# Substitutions in a minibinder for a MaoC/PaaZ domain protein

The starting design was a 93-residue minibinder directed at a MaoC/PaaZ C-terminal domain-containing protein from Actinomycetota.

Target sequence: MSSALTGYPETGQKISTTAITITESHVVSWASLTGDWLPIHTDREYAARSRFGERIAHGPLTLAMALGLSTRSQVIDGDRTTAWLGLNDLRALAPVLIGDTIRAVVEVTEARPAKREGQFVVTLSYRVVNQREEDVMTFTSILLMSAEAP

Starting binder sequence: SIFVPDLGGKDEAVDAVAAEMQAEGARIAASATGEDDLDRQTRRLARKYRRRLREAADSDDPDVLKFIDGLVNHLVDRTKRAWREAVAAGLLN

Predicted structure:
């Protein structure tokens, strides 16, 4: 029985997700899906001339991965999550390169009752960190959650 | 989409210094004589270019400073990776 799930959502609760290595396949798939073929993501020769020296992942891909990691690592109880209400204060701090490994550190910074009894508006602070423990992205995510699974 | 801090018009200056760092990193990757030598040379590379990149960015913005530190660490890792790959492939002794 994991104590990480007991008393969820509680202000101050902090969970670290599992990690994922960002691959060329992720970046090419994101470009294909979204239409974002900017050469810094997709053209090795162009990226070699950049300050990074190699291709970088799309910023939105990193955001999507961080949100996805939080659902797979039981940081967020999917059965109790009713809706994603918003995302605030996204700050881009470093690029993510192909081959970098990222994870999310997620903290509940506020949990307040919603209009419907038994529901809460939960504010989550995300730090997306790489294999060097450097912050690459930070943001706030806001969820509507139920005290009990539907 | 590129999610990095706004460099406030200093992109060209930062690019020029980053290019110099990459060139020096390539020289280290082609010539370091072992892991200890690699570590010593890349620590020197990092100290020199952290200072120069911070000067080029000319900013007190904490996000820019974190970006510069991350860029330096990334370029050092590229240098180390290139050397280790060359050794594994038998291209260096």
């Amino acid at each position: 029985m994991s104590s990480a799930l007991t008393g969820y959502p509680e202000t101050g609760q902090k969970i670290s997700t599992t990690a994922i290595t960002i691959t060329e396949s992720h970046v090419v798939s994101w470009a294909s899906l979204t239409g974002d073929w900017l050469p810094i993501h997709t053209d090795r020769e162009y990226a070699a001339r950049s300050r990074f020296g190699e291709r970088i992942a799309h910023g939105p891909l990193t955001l999507a991965m961080a949100l996805g990691l939080s659902t797979r690592s039981q940081v967020i109880d999917g059965d109790r999550t009713t809706a994603w209400l918003g995302l605030n204060d996204l700050r881009a701090l470093a690029p993510v390169l192909i081959g970098d490994t990222i994870r999310a550190v997620v903290e509940v910074t506020e949990a307040r009752p919603a209009k419907r009894e038994g529901q809460f508006v939960v504010t989550l602070s995300y730090r997306v960190v790489n294999q060097r423990e450097e912050d690459v992205m930070t943001f706030t995510s806001i969820l509507l959650m139920s005290a009990e699974a539907p | 989409s590129i999610f990095v801090p706004d460099l406030g018009g200093k992109d060209e200056a930062v690019d020029a210094v980053a290019a110099e760092m990459q060139a020096e990193g390539a020289r280290i990757a082609a010539s370091a004589t072992g892991e200890d030598d690699l570590d010593r040379q890349t620590r020197r590379l990092a100290r020199k270019y952290r200072r120069r990149l911070r000067e080029a960015a000319d900013s007190d913005d904490p996000d820019v400073l974190k970006f510069i530190d991350g860029l330096v660490n990334h370029l050092v890792d590229r240098t180390k990776r290139a050397w280790r790959e060359a050794v594994a492939a038998g291209l260096l002794n």

The binder's N-terminal loop lay along the target, with Phe3 against target Gly59, Pro60, Leu90, Ala92 and Met137. From helix 1, Asp11 and Asp15 formed salt bridges with target Arg51. Helix 3 crossed the target's loops, touching Phe52 and Pro95 and pairing charges with Glu54, Arg91 and Arg132.

All structures here were modeled, and every binding outcome is a prediction drawn from them, not a measurement. Each variant was compared with the parent, the best design up to that point. Substitutions always refer to the binder.

## 1. Gln41Arg and Phe67Tyr

With Gln41Arg and Phe67Tyr, the model judged the binder more likely to bind. Tyr67 kept the phenylalanine's packing on target Phe52 and Pro95, while its contact with target Arg51 became a hydrogen bond. Binder Val14 also settled against that arginine. Position 41, in helix 2, had no lasting target contact before or after. The added hydroxyl is the plausible cause, though neither substitution was tested alone. Both were carried forward in the new parent.

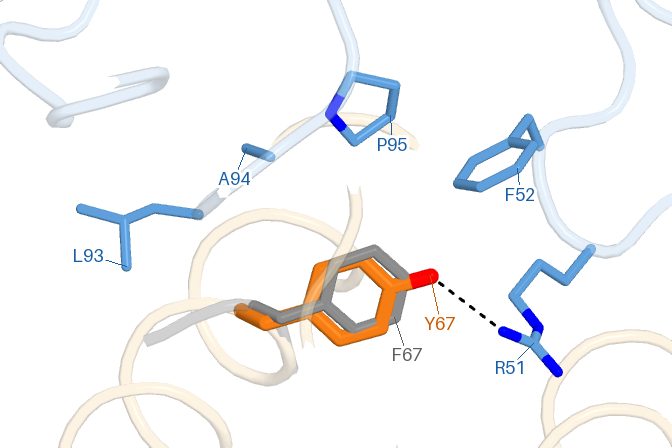
Phe67Tyr near target Arg51, Phe52 and Pro95, with the old side chain gray, the new one orange and target residues blue. Here and below, any dashes link polar atoms that lie close in one sampled model; a bond that most other predictions lack is treated as absent in the text.

## 2. Pro5Lys

Pro5Lys made predicted binding less likely. In the N-terminal loop, proline had rested on target Ala92 and Leu93, whereas lysine only grazed Ala92. A flexible, charged chain probably suited this nonpolar patch less well than a compact ring.

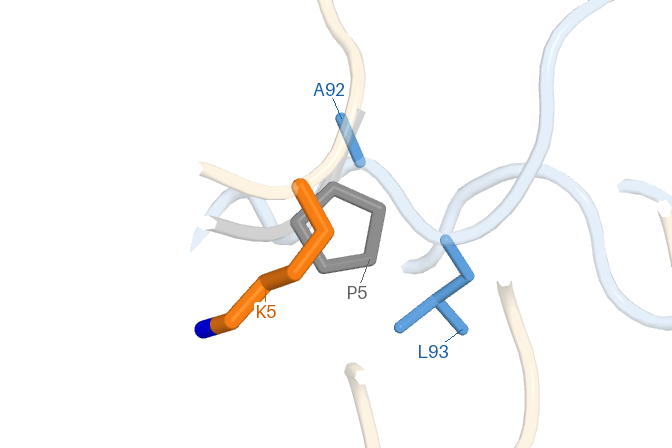
Pro5Lys beside target Ala92 and Leu93.

## 3. His74Thr

The His74Thr variant was less likely to bind, by the model. From helix 3, histidine had hydrogen-bonded to the backbone of target Phe52 and packed on Phe52, Glu54 and Leu97. Threonine kept only Leu97 and added a hydrogen bond to target Arg132. Binder Arg78 also lost its salt bridge to target Glu54. The shorter side chain apparently could not span the site.

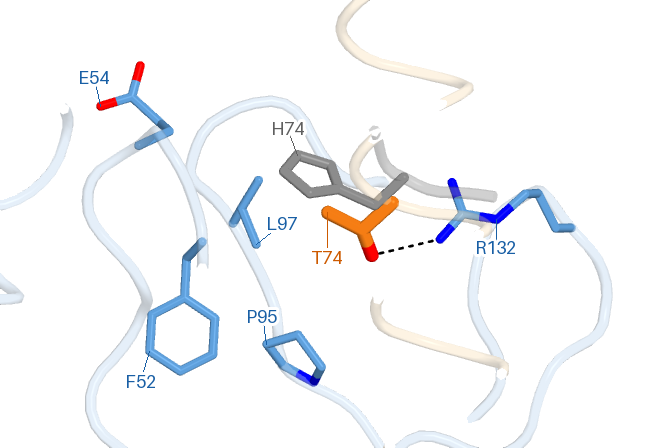
His74Thr among target Phe52, Glu54, Leu97 and Arg132.

## 4. Asp63Gly and Asn73Thr

Combining Asp63Gly and Asn73Thr in helix 3 lowered the modeled chance of binding. Glycine gave up the aspartate's salt bridge to target Arg91 and its packing on Leu93. Threonine preserved the asparagine's contact with target Arg132 and hydrogen bond to Glu134. The contacts point toward position 63, but the pair was not separated.

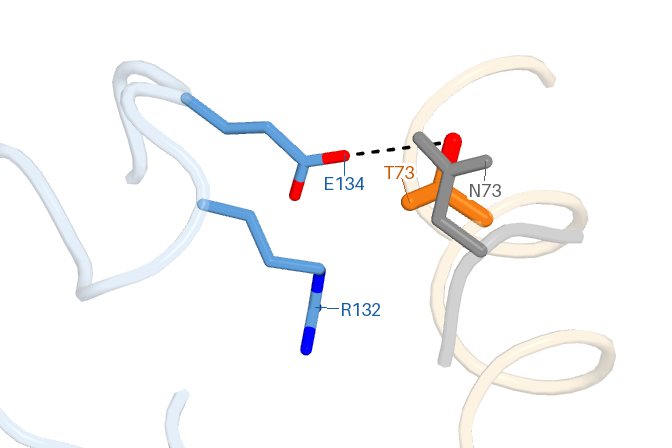
Asn73Thr beside target Arg132 and Glu134.

## 5. Val4Ala and Leu75Ala

Val4Ala with Leu75Ala was also predicted less likely to bind. Val4 had packed on target Pro95, while alanine merely brushed Ala92. Leu75, in helix 3, lost its faint contact with target Arg51 and Phe52. Either truncation could have loosened the hydrophobic packing.

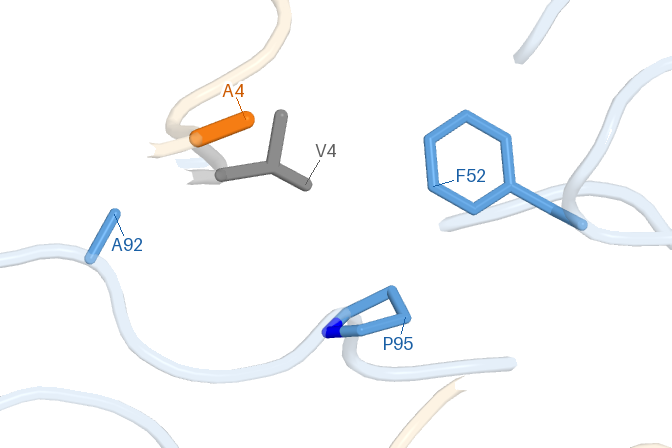
Val4Ala near target Phe52, Ala92 and Pro95.

## 6. Leu71Phe

Leu71Phe left the binder far less likely to bind in the model. Leucine had packed on target Arg51 from helix 3, and phenylalanine reached Phe52 as well. However, Arg51 lost its hydrogen bonds with binder Asp11 and Tyr67 and its packing with Val14. The larger ring may have disturbed the arginine's fit.

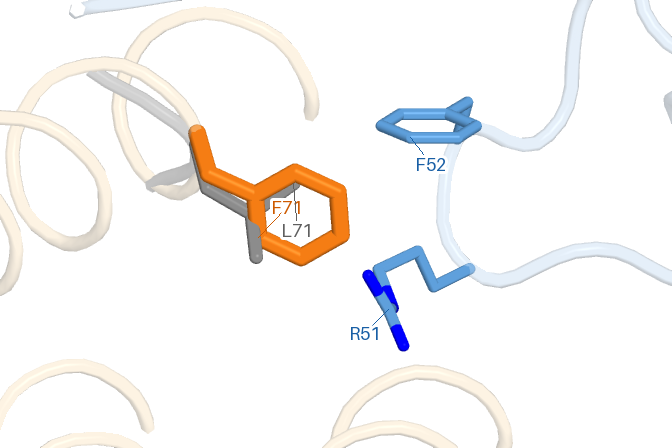
Leu71Phe beside target Arg51 and Phe52.

## 7. Val14Asp and Tyr67Met

After Val14Asp and Tyr67Met, binding was predicted to be much less likely. The complex could not be modeled with confidence, so the new contacts are unknown. Both original residues had touched target Arg51, and replacing either might have upset that site.

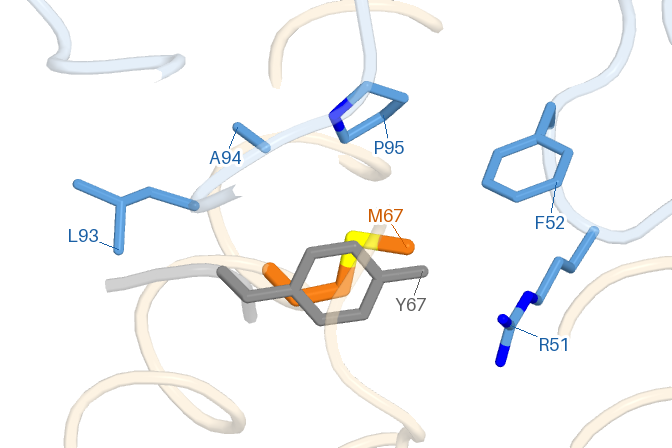
Tyr67Met with target Arg51, Phe52 and Pro95.

## 8. Asp63Asn and Leu71His

The model rated Asp63Asn with Leu71His far less likely to bind. Again, no reliable binding arrangement emerged. The pair removed the charge facing target Arg91 and put a polar ring where leucine had met target Arg51, but their effects could not be distinguished.

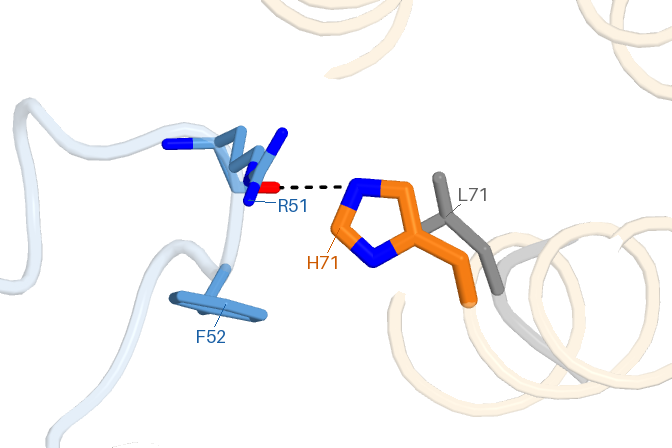
Leu71His with target Arg51 and Phe52.

## 9. Ser1Lys

Ser1Lys reduced the predicted likelihood of binding. The N-terminal residue retained its backbone hydrogen bonds to target Asp36, His41 and Gly59 but no longer packed on Pro60. A small side chain seemed to fit better here.

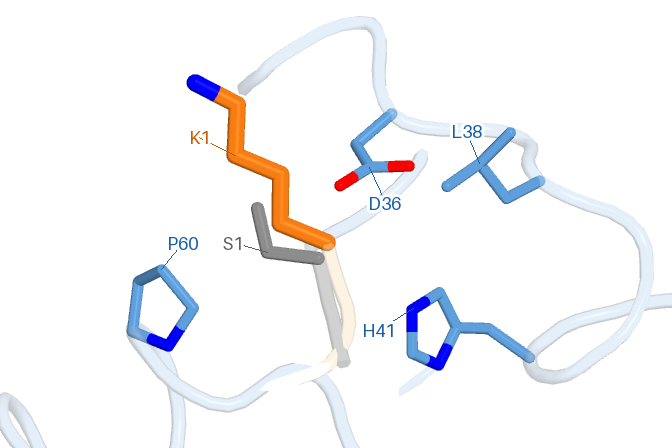
Ser1Lys near target Asp36, His41 and Pro60.

## 10. Ala18Thr and Asp63Gln

A variant carrying Ala18Thr and Asp63Gln came out less likely to bind. In helix 1, threonine packed on target Arg51 as alanine had, although binder Gln22 lost its hydrogen bond to that residue's backbone. Neutral Gln63 still touched target Leu93 but could not form the salt bridge to Arg91. Either change may have contributed.

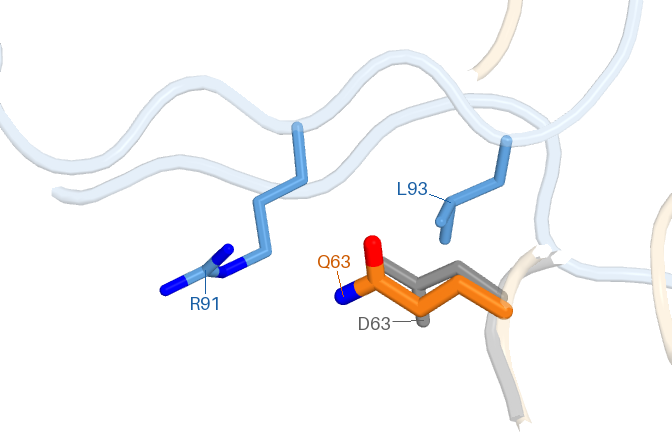
Asp63Gln beside target Arg91 and Leu93.

## 11. Gly70Trp

Gly70Trp made the binder far more likely to bind, by the model. Glycine, in helix 3, had only skimmed target Arg132 and Glu134. Tryptophan packed against target Phe52, Ala94, Pro95 and Leu97. Its broad indole ring probably buried a hydrophobic surface that glycine had left uncovered, and replacing glycine may also have steadied the helix. This variant became the parent.

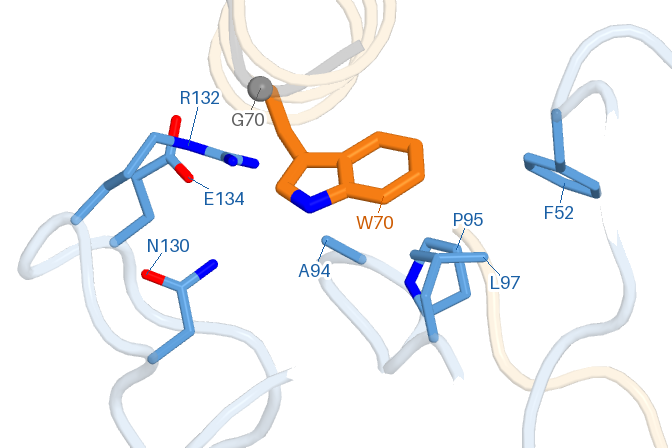
Gly70Trp among target Phe52, Ala94, Pro95 and Leu97.

## 12. Tyr67Ile

With Tyr67Ile, the modeled chance of binding fell sharply. Isoleucine touched target Ala94 but lost the tyrosine's hydrogen bond to Arg51 and packing on Phe52 and Pro95. Binder Val14 also parted from target Arg51. Hydrophobicity alone apparently could not replace the ring and its hydroxyl.

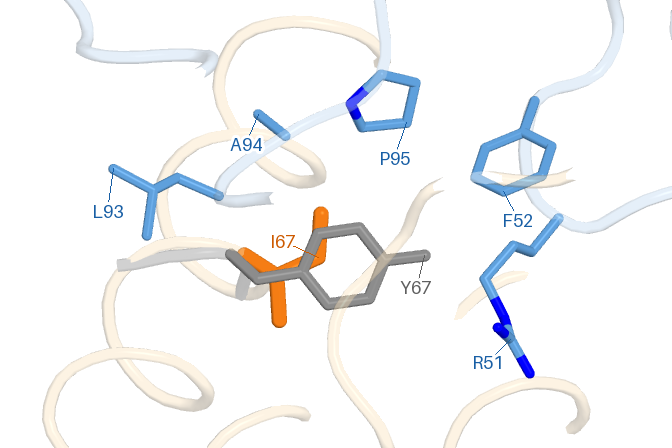
Tyr67Ile near target Arg51, Phe52, Ala94 and Pro95.

## 13. Pro5Met

Pro5Met was predicted much less likely to bind. Methionine kept target Leu93 but lost Ala92, and binder Val4 left target Pro95. Since a nonpolar replacement also fared poorly, proline may have mattered by fixing the loop's shape.

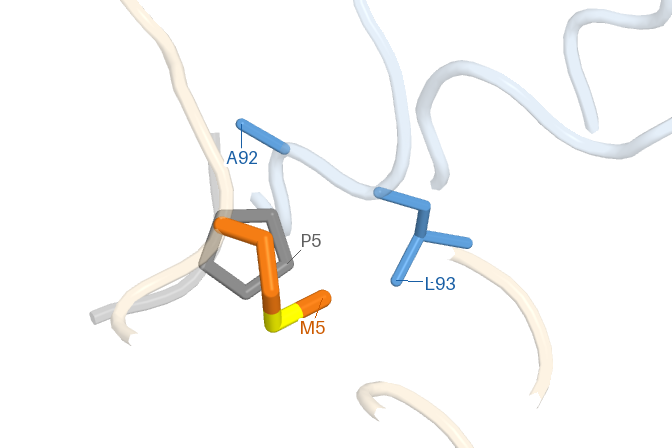
Pro5Met beside target Ala92 and Leu93.

## 14. Arg81Ala

The model found Arg81Ala less likely to bind. Arginine had reached from helix 3 to form a salt bridge with target Glu54, and alanine made no lasting contact. Nothing else at the interface changed, suggesting that this charge pair was useful in itself.

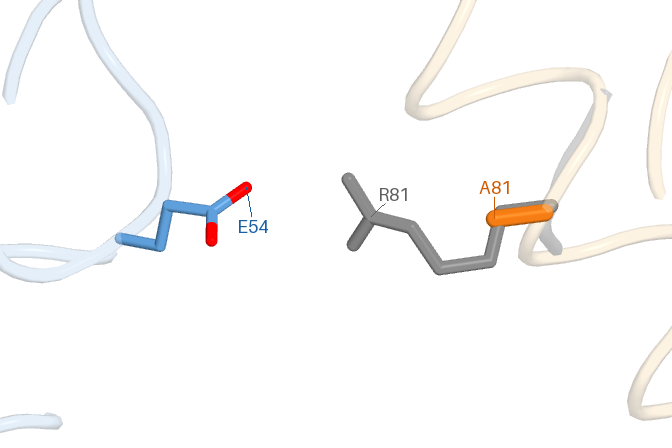
Arg81Ala near target Glu54.

## 15. Arg78Asn

For Arg78Asn, predicted binding was far less likely. Arginine, also in helix 3, had packed on target Gly53, hydrogen-bonded to its backbone and formed a salt bridge with Glu54. The shorter, neutral asparagine hardly reached Glu54. Several helix 1 contacts with target Arg51 also disappeared, hinting at a wider shift.

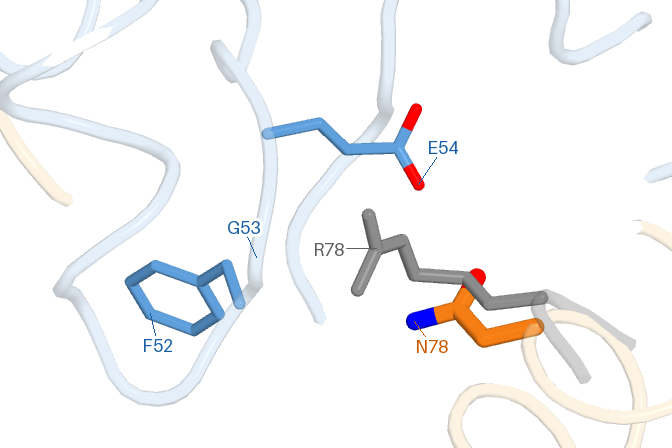
Arg78Asn near target Gly53 and Glu54.

## 16. Pro5Glu

Pro5Glu greatly lowered the modeled likelihood of binding. Glutamate kept target Leu93 and lost Ala92, while binder Ser1 lost its backbone hydrogen bond to target Gly59. Positive, nonpolar and negative replacements had now all fallen short, consistent with a need for proline's compact, rigid ring.

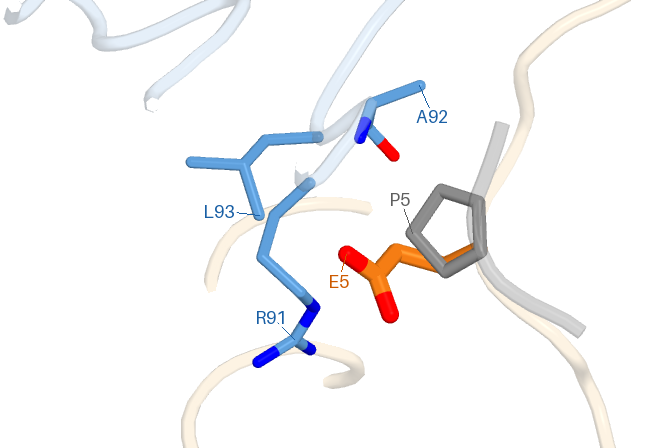
Pro5Glu near target Arg91, Ala92 and Leu93.

## 17. Arg78Tyr

By the model, Arg78Tyr was less likely to bind. Tyrosine packed on target Glu54 but supplied neither the salt bridge nor the hydrogen bond to Gly53. The penalty was smaller than with asparagine, perhaps because the ring preserved some contact.

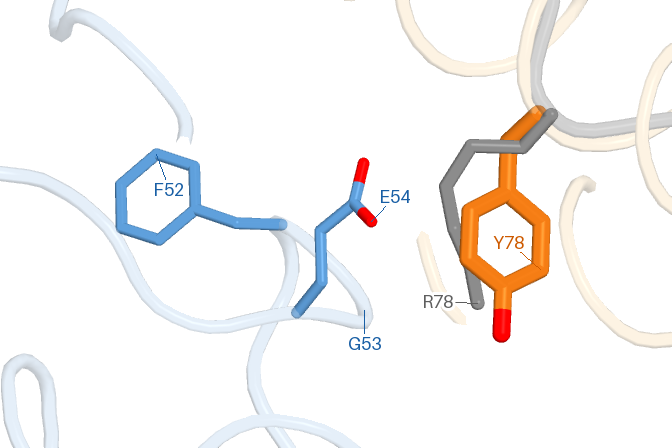
Arg78Tyr near target Gly53 and Glu54.

## 18. Tyr67Ile and Arg78Glu

Together, Tyr67Ile and Arg78Glu made predicted binding far less likely. Isoleucine packed on target Ala94 and Pro95 without reaching Arg51 or Phe52. Glu78 made no stable contact and was presumably repelled by target Glu54. Tyr67Ile had been very costly alone, so the glutamate's share is uncertain.

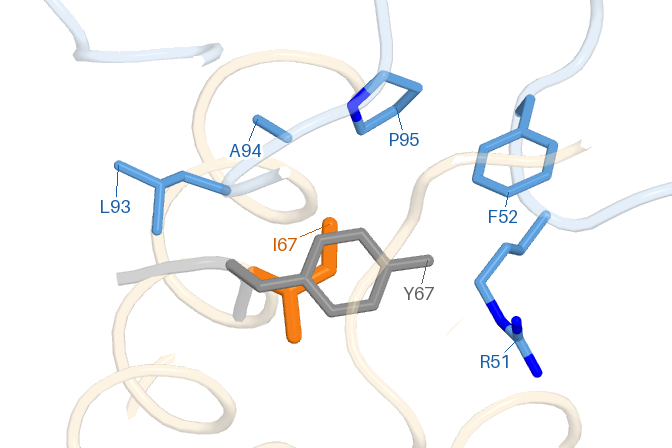
Tyr67Ile with target Arg51, Phe52, Ala94 and Pro95.

## What the target wants from a binder

The best design was variant 11, carrying Gln41Arg, Phe67Tyr and Gly70Trp. It had a confidently modeled interface and was predicted far more likely to bind than the starting design.

Final binder sequence: SIFVPDLGGKDEAVDAVAAEMQAEGARIAASATGEDDLDRRTRRLARKYRRRLREAADSDDPDVLKYIDWLVNHLVDRTKRAWREAVAAGLLN

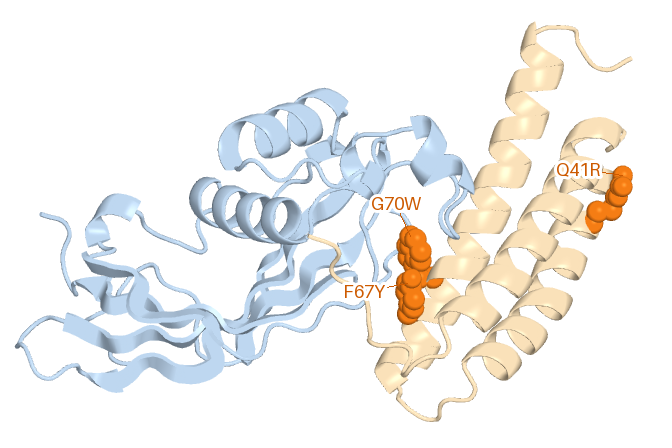
The final complex, with the target pale blue, the binder pale orange and side chains that differ from the start as orange spheres.

The predictions favor a large aromatic side chain at binder position 70, covering target Phe52, Ala94, Pro95 and Leu97. Around target Arg51, they favor a hydrogen-bonding ring at 67 and leucine at 71. Binder Asp11 and Asp15 supplied the opposing charge there, though they were never varied.

Along target residues 52 to 54, the model prefers histidine at binder position 74 and long, positive arginines at 78 and 81. An acid at 63 facing target Arg91 also appears useful, although it was changed only in combinations. In the N-terminal loop, the predictions favor a small residue at 1 and proline at 5, flanking the untested hydrophobic contacts of Ile2 and Phe3.

The changes to avoid, by these predictions, are crowding target Arg51, removing the charges facing target Glu54, and replacing binder Pro5 or Tyr67.